Substitutions in a minibinder directed at a Bacillales eL8/eL30/eS12/Gadd45 domain protein

The target is a ribosomal protein eL8/eL30/eS12/Gadd45 domain-containing protein from Bacillales.

Target sequence: MDKLYQLLGLAARAGKLVSGEEQVLRAIRSGRAFLVLISQDAAKNAAKKIADKCTYYQVPLSQAGSRRQLGRAVGKGERVVVAVVDPGFSRLMRNRIRVTDGGD

Starting binder sequence: SREALEREIREVERDAARHRRRRAGYAREIAELEARGVGASPDARRRYEHATRLYEVLTPLLGLYEEFLEELRAQQ

Folding the sequences together gives this model.
Amino acid sequence: MDKLYQLLGLAARAGKLVSGEEQVLRAIRSGRAFLVLISQDAAKNAAKKIADKCTYYQVPLSQAGSRRQLGRAVGKGERVVVAVVDPGFSRLMRNRIRVTDGGD
Amino acid sequence: SREALEREIREVERDAARHRRRRAGYAREIAELEARGVGASPDARRRYEHATRLYEVLTPLLGLYEEFLEELRAQQ
């Protein structure tokens, strides 16, 4: 988790994140989203809407902590959803998610 | 599979090499702006701050690439 949040902060500083439901949905539809992270405490309707679009457009989706943890990682207030708009950052973050969730 | 692992290693190495080249480019731009005088104009200051920010992002990012490569190579 620490490495994932470090990567999120770096991606934010590099201008490689978008956040907020509307911006994330736009990035998914336009093919610019390479990974979507959603907080574990997202409202069920919002989470379903994001998940359905990720499935349709074949964009990886993972849960990543609370909205406060996600917001803190990107240097902002609370964030319910973010999209990674860079394939390199996405690859590193997805590896951290797999290693954390699947163990060694 | 071993083939999939080897392919992933090569892809990560390519990404890391690309970022190393980008960081070197920002280092050259920083040096050029320092030689001219960073405070000579608001435009020079903005370019310097931008290049410095990205250089500083790429440095720890490359460290994370190196850690990831070590992990992948240990699986070989």

All structures and binding outcomes described here are computed predictions, not measurements.

Design 1 carries p.Leu64Ala, in the binder's second helix, where Leu64 rests against target Gln6 and Leu7. If this substitution is applied, predicted binding drops sharply. The binder can no longer be placed reliably, probably because alanine is too small to cover the surface that leucine buries. The starting design remains the running best.

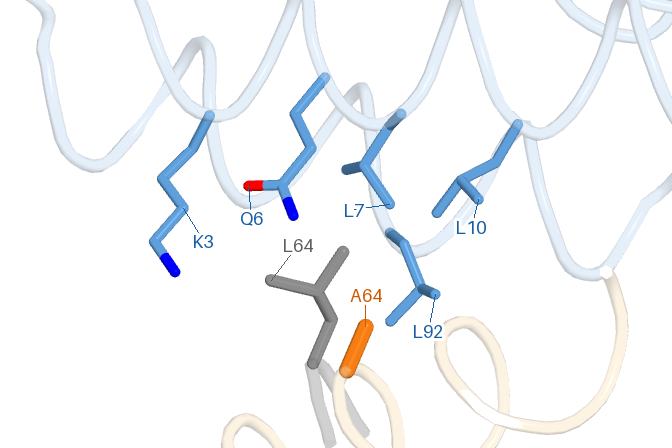
Substitution p.Leu64Ala, with the old side chain in gray, the new one in orange and target Lys3, Gln6, Leu7, Leu10 and Leu92 in blue. These views use one predicted model apiece and draw its polar contacts as dashes; only those that persist from model to model count as bonds in the text.

Design 2 is p.Asp15Asn/p.Glu67Gln/p.Phe68Tyr. Binder Asp15, in the first helix, forms a salt bridge with target Arg91; in the second, Glu67 pairs with target Lys3 and Phe68 lies against target Leu92 and Asn95. Following these substitutions, predicted binding is greatly reduced. No dependable complex emerges. Neutralizing acids that face basic residues may contribute, but the individual effects cannot be separated.

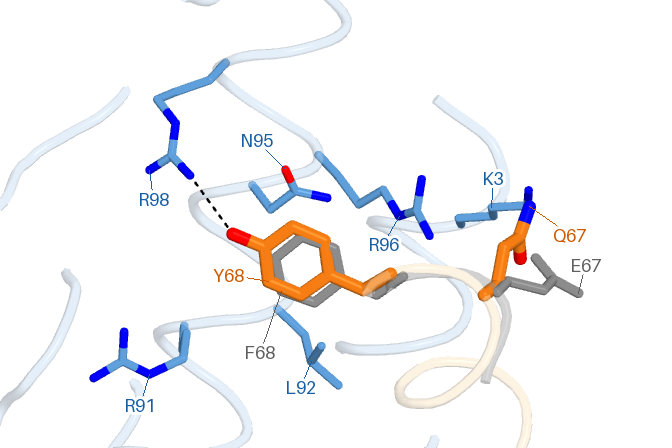
Substitutions p.Glu67Gln/p.Phe68Tyr, with target Lys3, Arg91, Leu92 and Asn95.

Design 3, p.Glu8His/p.Asp15Tyr/p.Phe68Tyr, again replaces Asp15 and Phe68, together with first-helix Glu8, which has no stable target contact. The combination is predicted to be affinity-reducing. The binder sits differently: His8 meets target Lys16, Tyr15 has no lasting partner, and Tyr68 hydrogen-bonds to target Asp86 while touching Gly88, Phe89 and Leu92. These contacts apparently do not make up for the original arrangement.

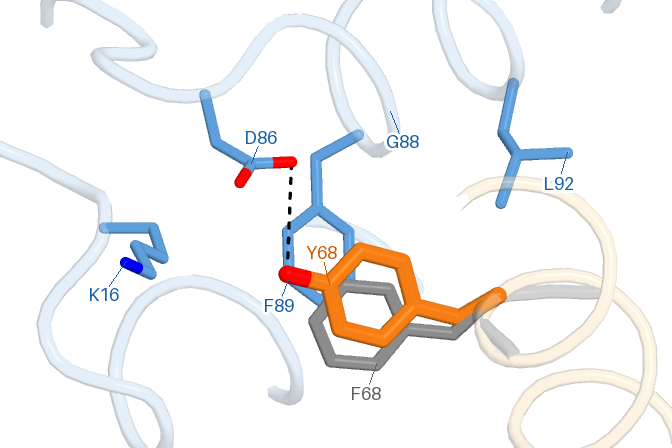
Substitution p.Phe68Tyr, with the old binder laid onto the new pose beside target Lys16, Asp86, Gly88, Phe89 and Leu92.

Design 4, p.Phe68Glu, changes only the ring that covers target Leu92 and Asn95. Relative to the running best, it makes the modelled interaction far weaker. No reliable binding mode is found, plausibly because glutamate alone does not compensate for the lost aromatic packing.

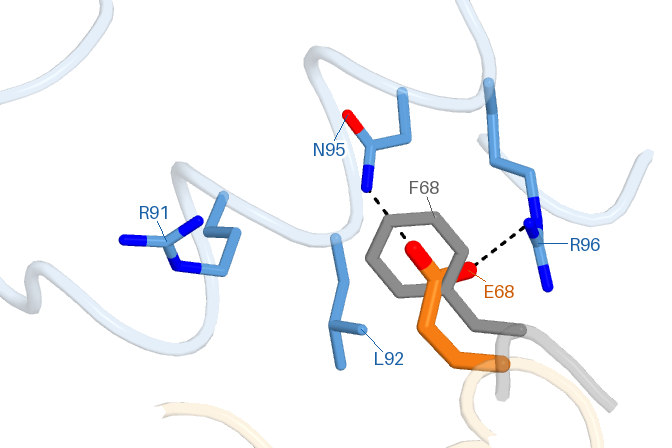
Substitution p.Phe68Glu, with target Arg91, Leu92, Asn95 and Arg96.

Design 5 is p.Ala31Leu/p.Leu61Ala/p.Phe68Asp. Besides Phe68, it replaces first-helix Ala31, which has no regular target partner, and second-helix Leu61, which contacts target Phe89. Next to the running best, this variant is predicted to bind about equally well, and it is not kept. Leu31 stays unengaged, Ala61 still reaches Phe89, and Asp68 hydrogen-bonds to target Asn95 and replaces binder Glu71 in a salt bridge with target Arg96. Binder Val12, Asp15 and His19 gain contacts with target Arg91, Gly88 and Asp86, respectively. Together these gains may offset the missing ring.

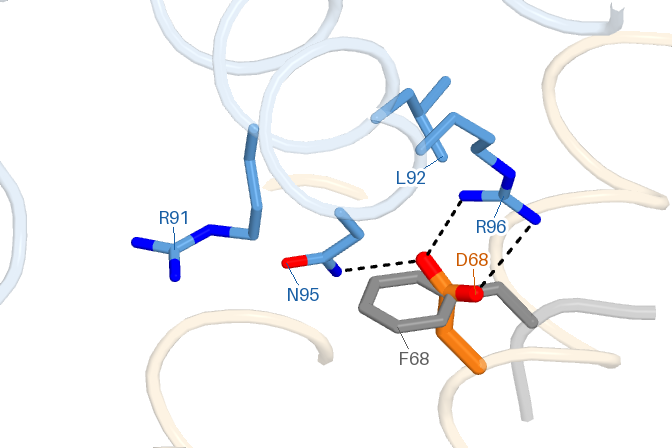
Substitution p.Phe68Asp, with target Arg91, Leu92, Asn95 and Arg96.

Design 6 is p.Glu8Lys/p.Glu56Ser/p.Glu71Arg. Binder Glu8 is unengaged, while in the second helix Glu56 grazes target Arg13 and Glu71 pairs with target Arg96. The change seems to hurt predicted binding severely. The complex becomes uncertain, perhaps because a more positive binder is poorly matched to this arginine-rich surface.

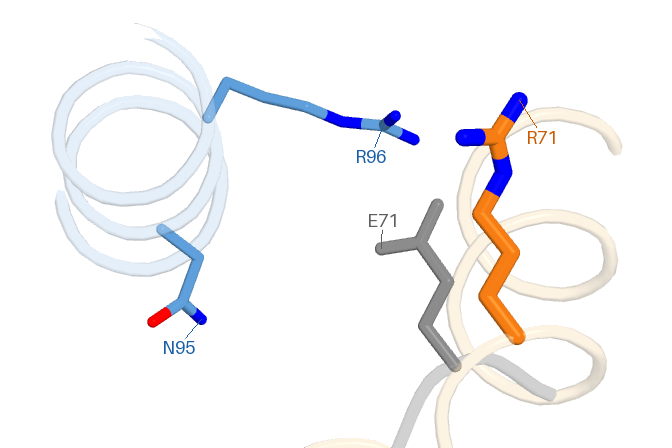
Substitution p.Glu71Arg, with target Asn95 and Arg96.

Design 7, p.Glu8Trp/p.Val57Glu/p.Glu71Ile, alters Glu8 and Glu71 along with second-helix Val57, which sits against target Leu10 and Arg13. With these substitutions applied, binding is expected to fall steeply. No trustworthy placement results. Putting a charge beside Leu10 and removing the partner of Arg96 are both possible causes.

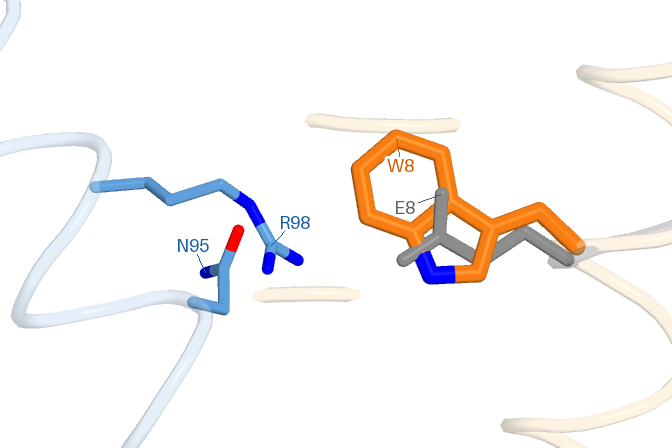
Substitution p.Glu8Trp, with the variant laid onto the earlier pose near target Asn95 and Arg98.

Design 8, p.Ala74Gln, changes a residue near the binder's C terminus that makes no persistent target contact. Following the substitution, predicted binding is essentially unaltered. Gln74 is likewise free, and although binder Leu54 loses its contact with target Ala14, there is no evident cost.

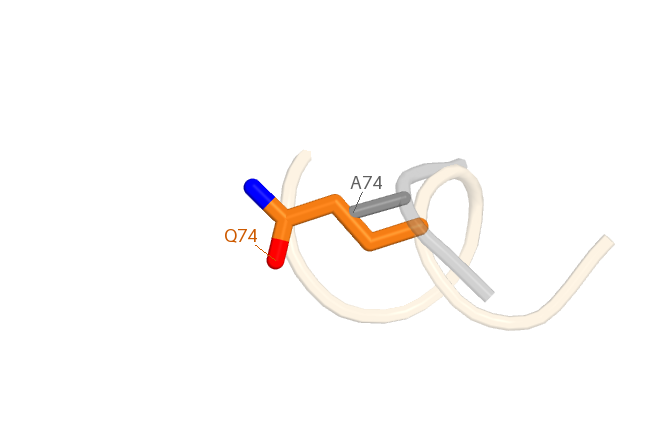
Substitution p.Ala74Gln, with no target residue close enough to draw.

Design 9, p.Leu54Ile, changes the second-helix leucine that leans on target Ala14. It is predicted to be affinity-neutral. Ile54 only brushes Ala14, suggesting that this contact can loosen with little penalty.

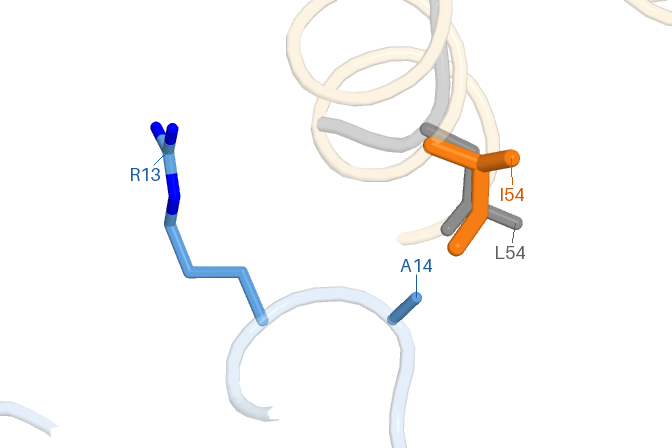
Substitution p.Leu54Ile, with target Arg13 and Ala14.

Design 10, p.Glu71Leu, replaces only the acid paired with target Arg96. Relative to the running best, it makes the computed interaction much weaker. The binder has no well-defined position. Leucine suits a helix but carries no charge, so the lost salt bridge is the likely cause.

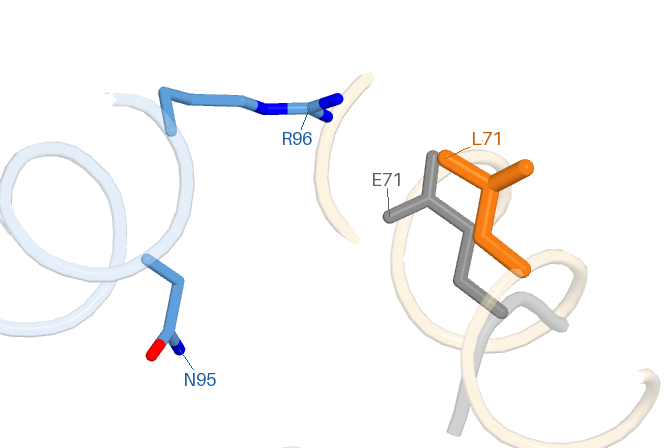
Substitution p.Glu71Leu, with target Asn95 and Arg96.

Design 11 is p.Leu54Phe/p.Tyr65Gln/p.Glu67His, at second-helix positions that contact target Ala14, Leu92 and Lys3, respectively. Next to the running best, the variant is predicted to bind far worse. Its contacts cannot be assigned reliably. Added bulk at position 54, the missing ring at 65 or the missing charge at 67 could each be responsible.

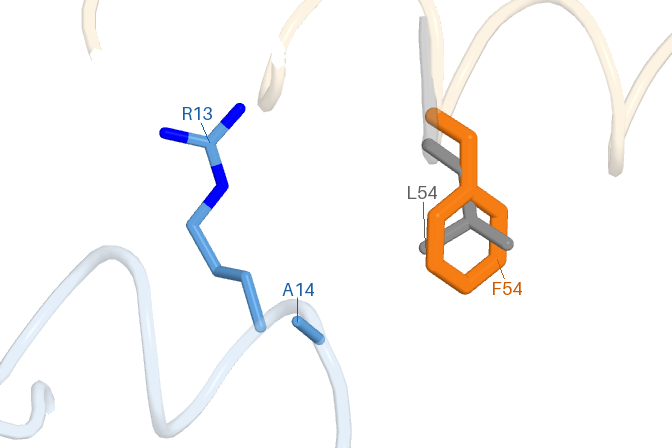
Substitution p.Leu54Phe, with target Arg13 and Ala14.

Design 12, p.Asp15Asn/p.Glu67Arg/p.Phe68Leu, changes the acids paired with target Arg91 and Lys3 and the ring over target Leu92 and Asn95. In the prediction, the change seems to hurt greatly. No convincing complex forms. Arg67 may repel Lys3, although the other substitutions could matter as much.

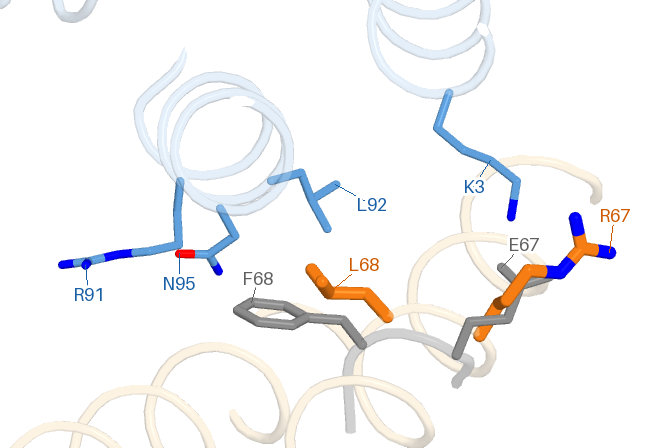
Substitutions p.Glu67Arg/p.Phe68Leu, with target Lys3, Arg91, Leu92 and Asn95.

Design 13, still built on the starting sequence, carries p.Phe68Tyr alone, at the contact with target Leu92 and Asn95. If this substitution is applied, predicted binding goes up, and the design becomes the running best. Tyr68 keeps the same partners, while binder Glu8 now lies against target Arg91 and takes over the salt bridge from binder Asp15. The retained ring probably preserves packing, but no hydrogen bond from its hydroxyl explains the gain. The losses in designs 2 and 3 thus appear to depend on the accompanying substitutions.

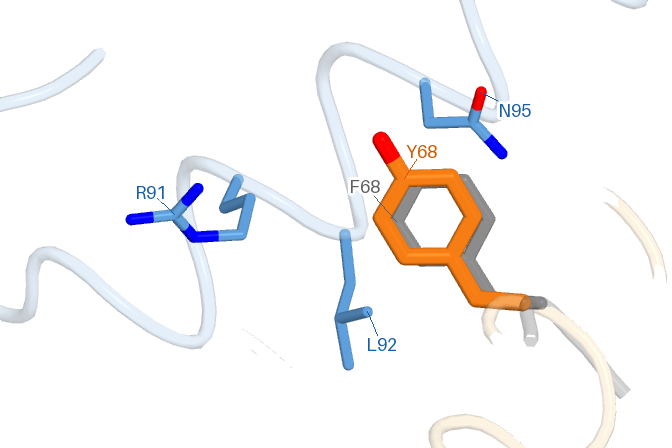
Substitution p.Phe68Tyr, with target Arg91, Leu92 and Asn95.

Design 14 adds p.Glu11Leu/p.Arg22Asn/p.Leu54Met. In the binder's first helix, Glu11 lies along target Arg91 in a salt bridge and Arg22 has no stable partner; Leu54 contacts target Ala14. Following these substitutions, predicted binding is enhanced, and all three are carried forward. Leu11 touches Arg91 only lightly, Asn22 stays unengaged and Met54 rests on Ala14. Binder Glu8 may make the charge at position 11 dispensable, but the contacts do not reveal which substitution helps.

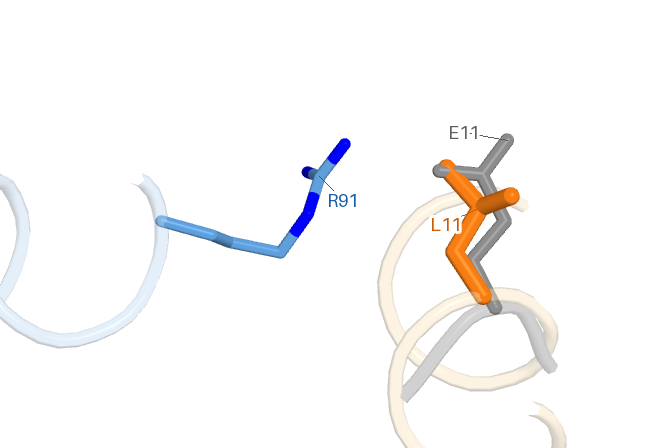
Substitution p.Glu11Leu, with target Arg91.

Design 15, p.Leu58Asn, changes a second-helix residue with no sustained target contact. It is predicted to be affinity-reducing and is not kept. Asn58 also lacks a partner, so the effect may be indirect: asparagine is polar and less favorable in helices, and could unsettle the binder's fold.

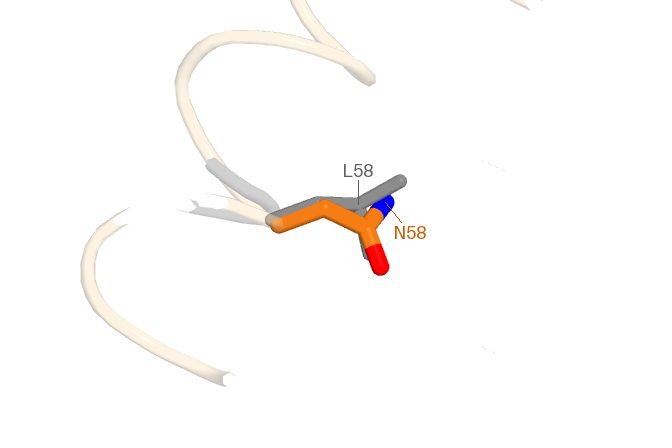
Substitution p.Leu58Asn, with no target residue close enough to draw.

Design 16 carries p.Glu71Arg. In the running best, Glu71 hydrogen-bonds to target Asn95 and pairs with target Arg96. The substitution makes the predicted interaction far weaker. Arg71 brings a positive charge close to Arg96, and a new salt bridge from binder Glu67 to Arg96 does not rescue it. Lost pairing, as in design 10, and added repulsion probably explain the result.

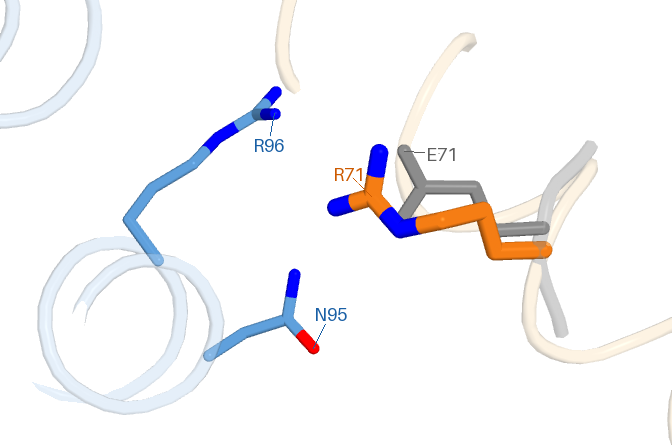
Substitution p.Glu71Arg, with target Asn95 and Arg96.

Design 17, p.Arg53Glu, replaces a second-helix arginine that hydrogen-bonds to the backbone of target Arg13. Next to the running best, the variant is expected to bind about equally well, so design 14 stands. Glu53 forms a salt bridge with Arg13 in place of the backbone bond, apparently an even exchange.

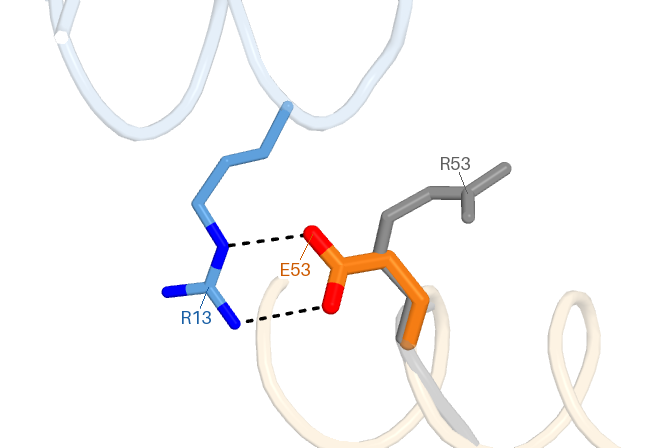
Substitution p.Arg53Glu, with target Arg13.

Design 18, p.Arg53Asn, replaces the same backbone-bonded arginine. The change seems to help predicted binding and gives a new running best. Asn53 hydrogen-bonds to both the backbone and the side chain of target Arg13. An amide can donate and accept hydrogen bonds, which probably lets it add the side-chain contact without surrendering the backbone.

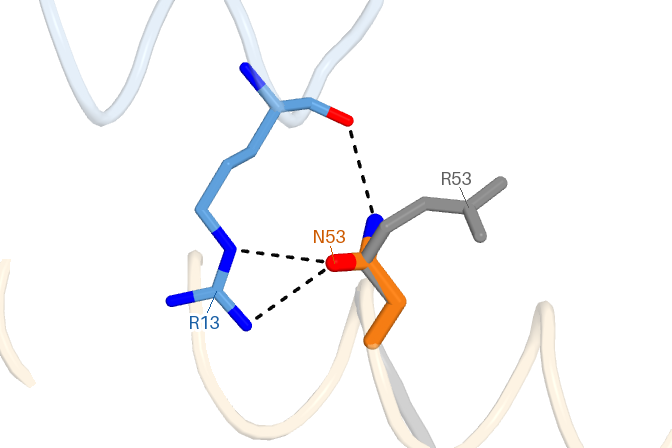
Substitution p.Arg53Asn, with target Arg13.

Design 19, p.Asn53Lys, replaces that amide partner of target Arg13. If it is applied, predicted binding goes down, so Asn53 is retained. Lys53 makes only glancing contact with Arg13, plausibly because it cannot accept a hydrogen bond and shares the arginine's charge.

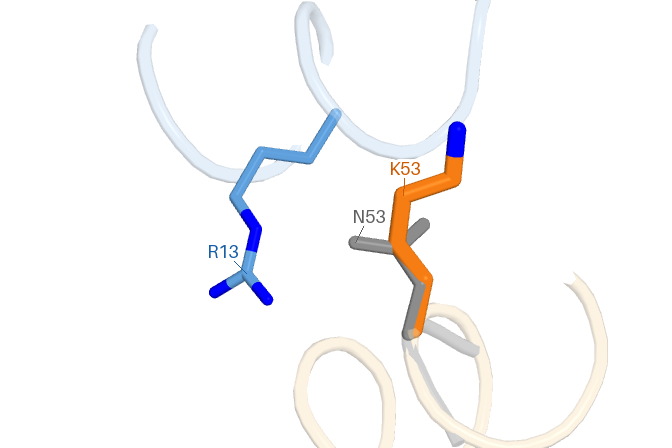
Substitution p.Asn53Lys, with target Arg13.

The best design overall is design 18, which carries p.Glu11Leu/p.Arg22Asn/p.Arg53Asn/p.Leu54Met/p.Phe68Tyr. It is predicted to bind far better than the starting design, with a confidently modelled interface.

Final binder sequence: SREALEREIRLVERDAARHRRNRAGYAREIAELEARGVGASPDARRRYEHATNMYEVLTPLLGLYEEYLEELRAQQ

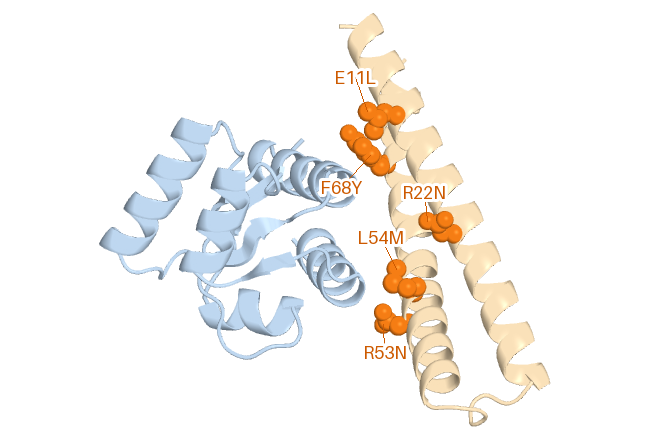
The final complex, with the target in pale blue, the binder in pale orange and side chains that differ from the start as orange spheres.

The predictions favor a binder whose second helix presents a largely hydrophobic strip: Met54 against target Ala14, Val57 and Pro60 against Leu10, Leu61 against Phe89, Leu64 against Lys3, Gln6 and Leu7, and Tyr65 and Tyr68 against Leu92. Single substitutions support a sizeable nonpolar side chain at position 64 and an aromatic one, preferably tyrosine, at 68, although aspartate is tolerated there in one combination. Position 54 accommodates leucine, isoleucine or methionine.

Around this strip, the predictions favor acidic or amide partners for the target's basic residues. The evidence is clearest for binder Glu71 with target Arg96 and binder Asn53 with target Arg13. Binder Glu8, Glu56 and Glu67 pair with target Arg91, Arg13 and Lys3, respectively, but are not tested individually. The predictions argue against alanine at binder position 64, glutamate at 68, lysine at 53, asparagine in place of the non-contacting Leu58, and a nonpolar or positive side chain at 71.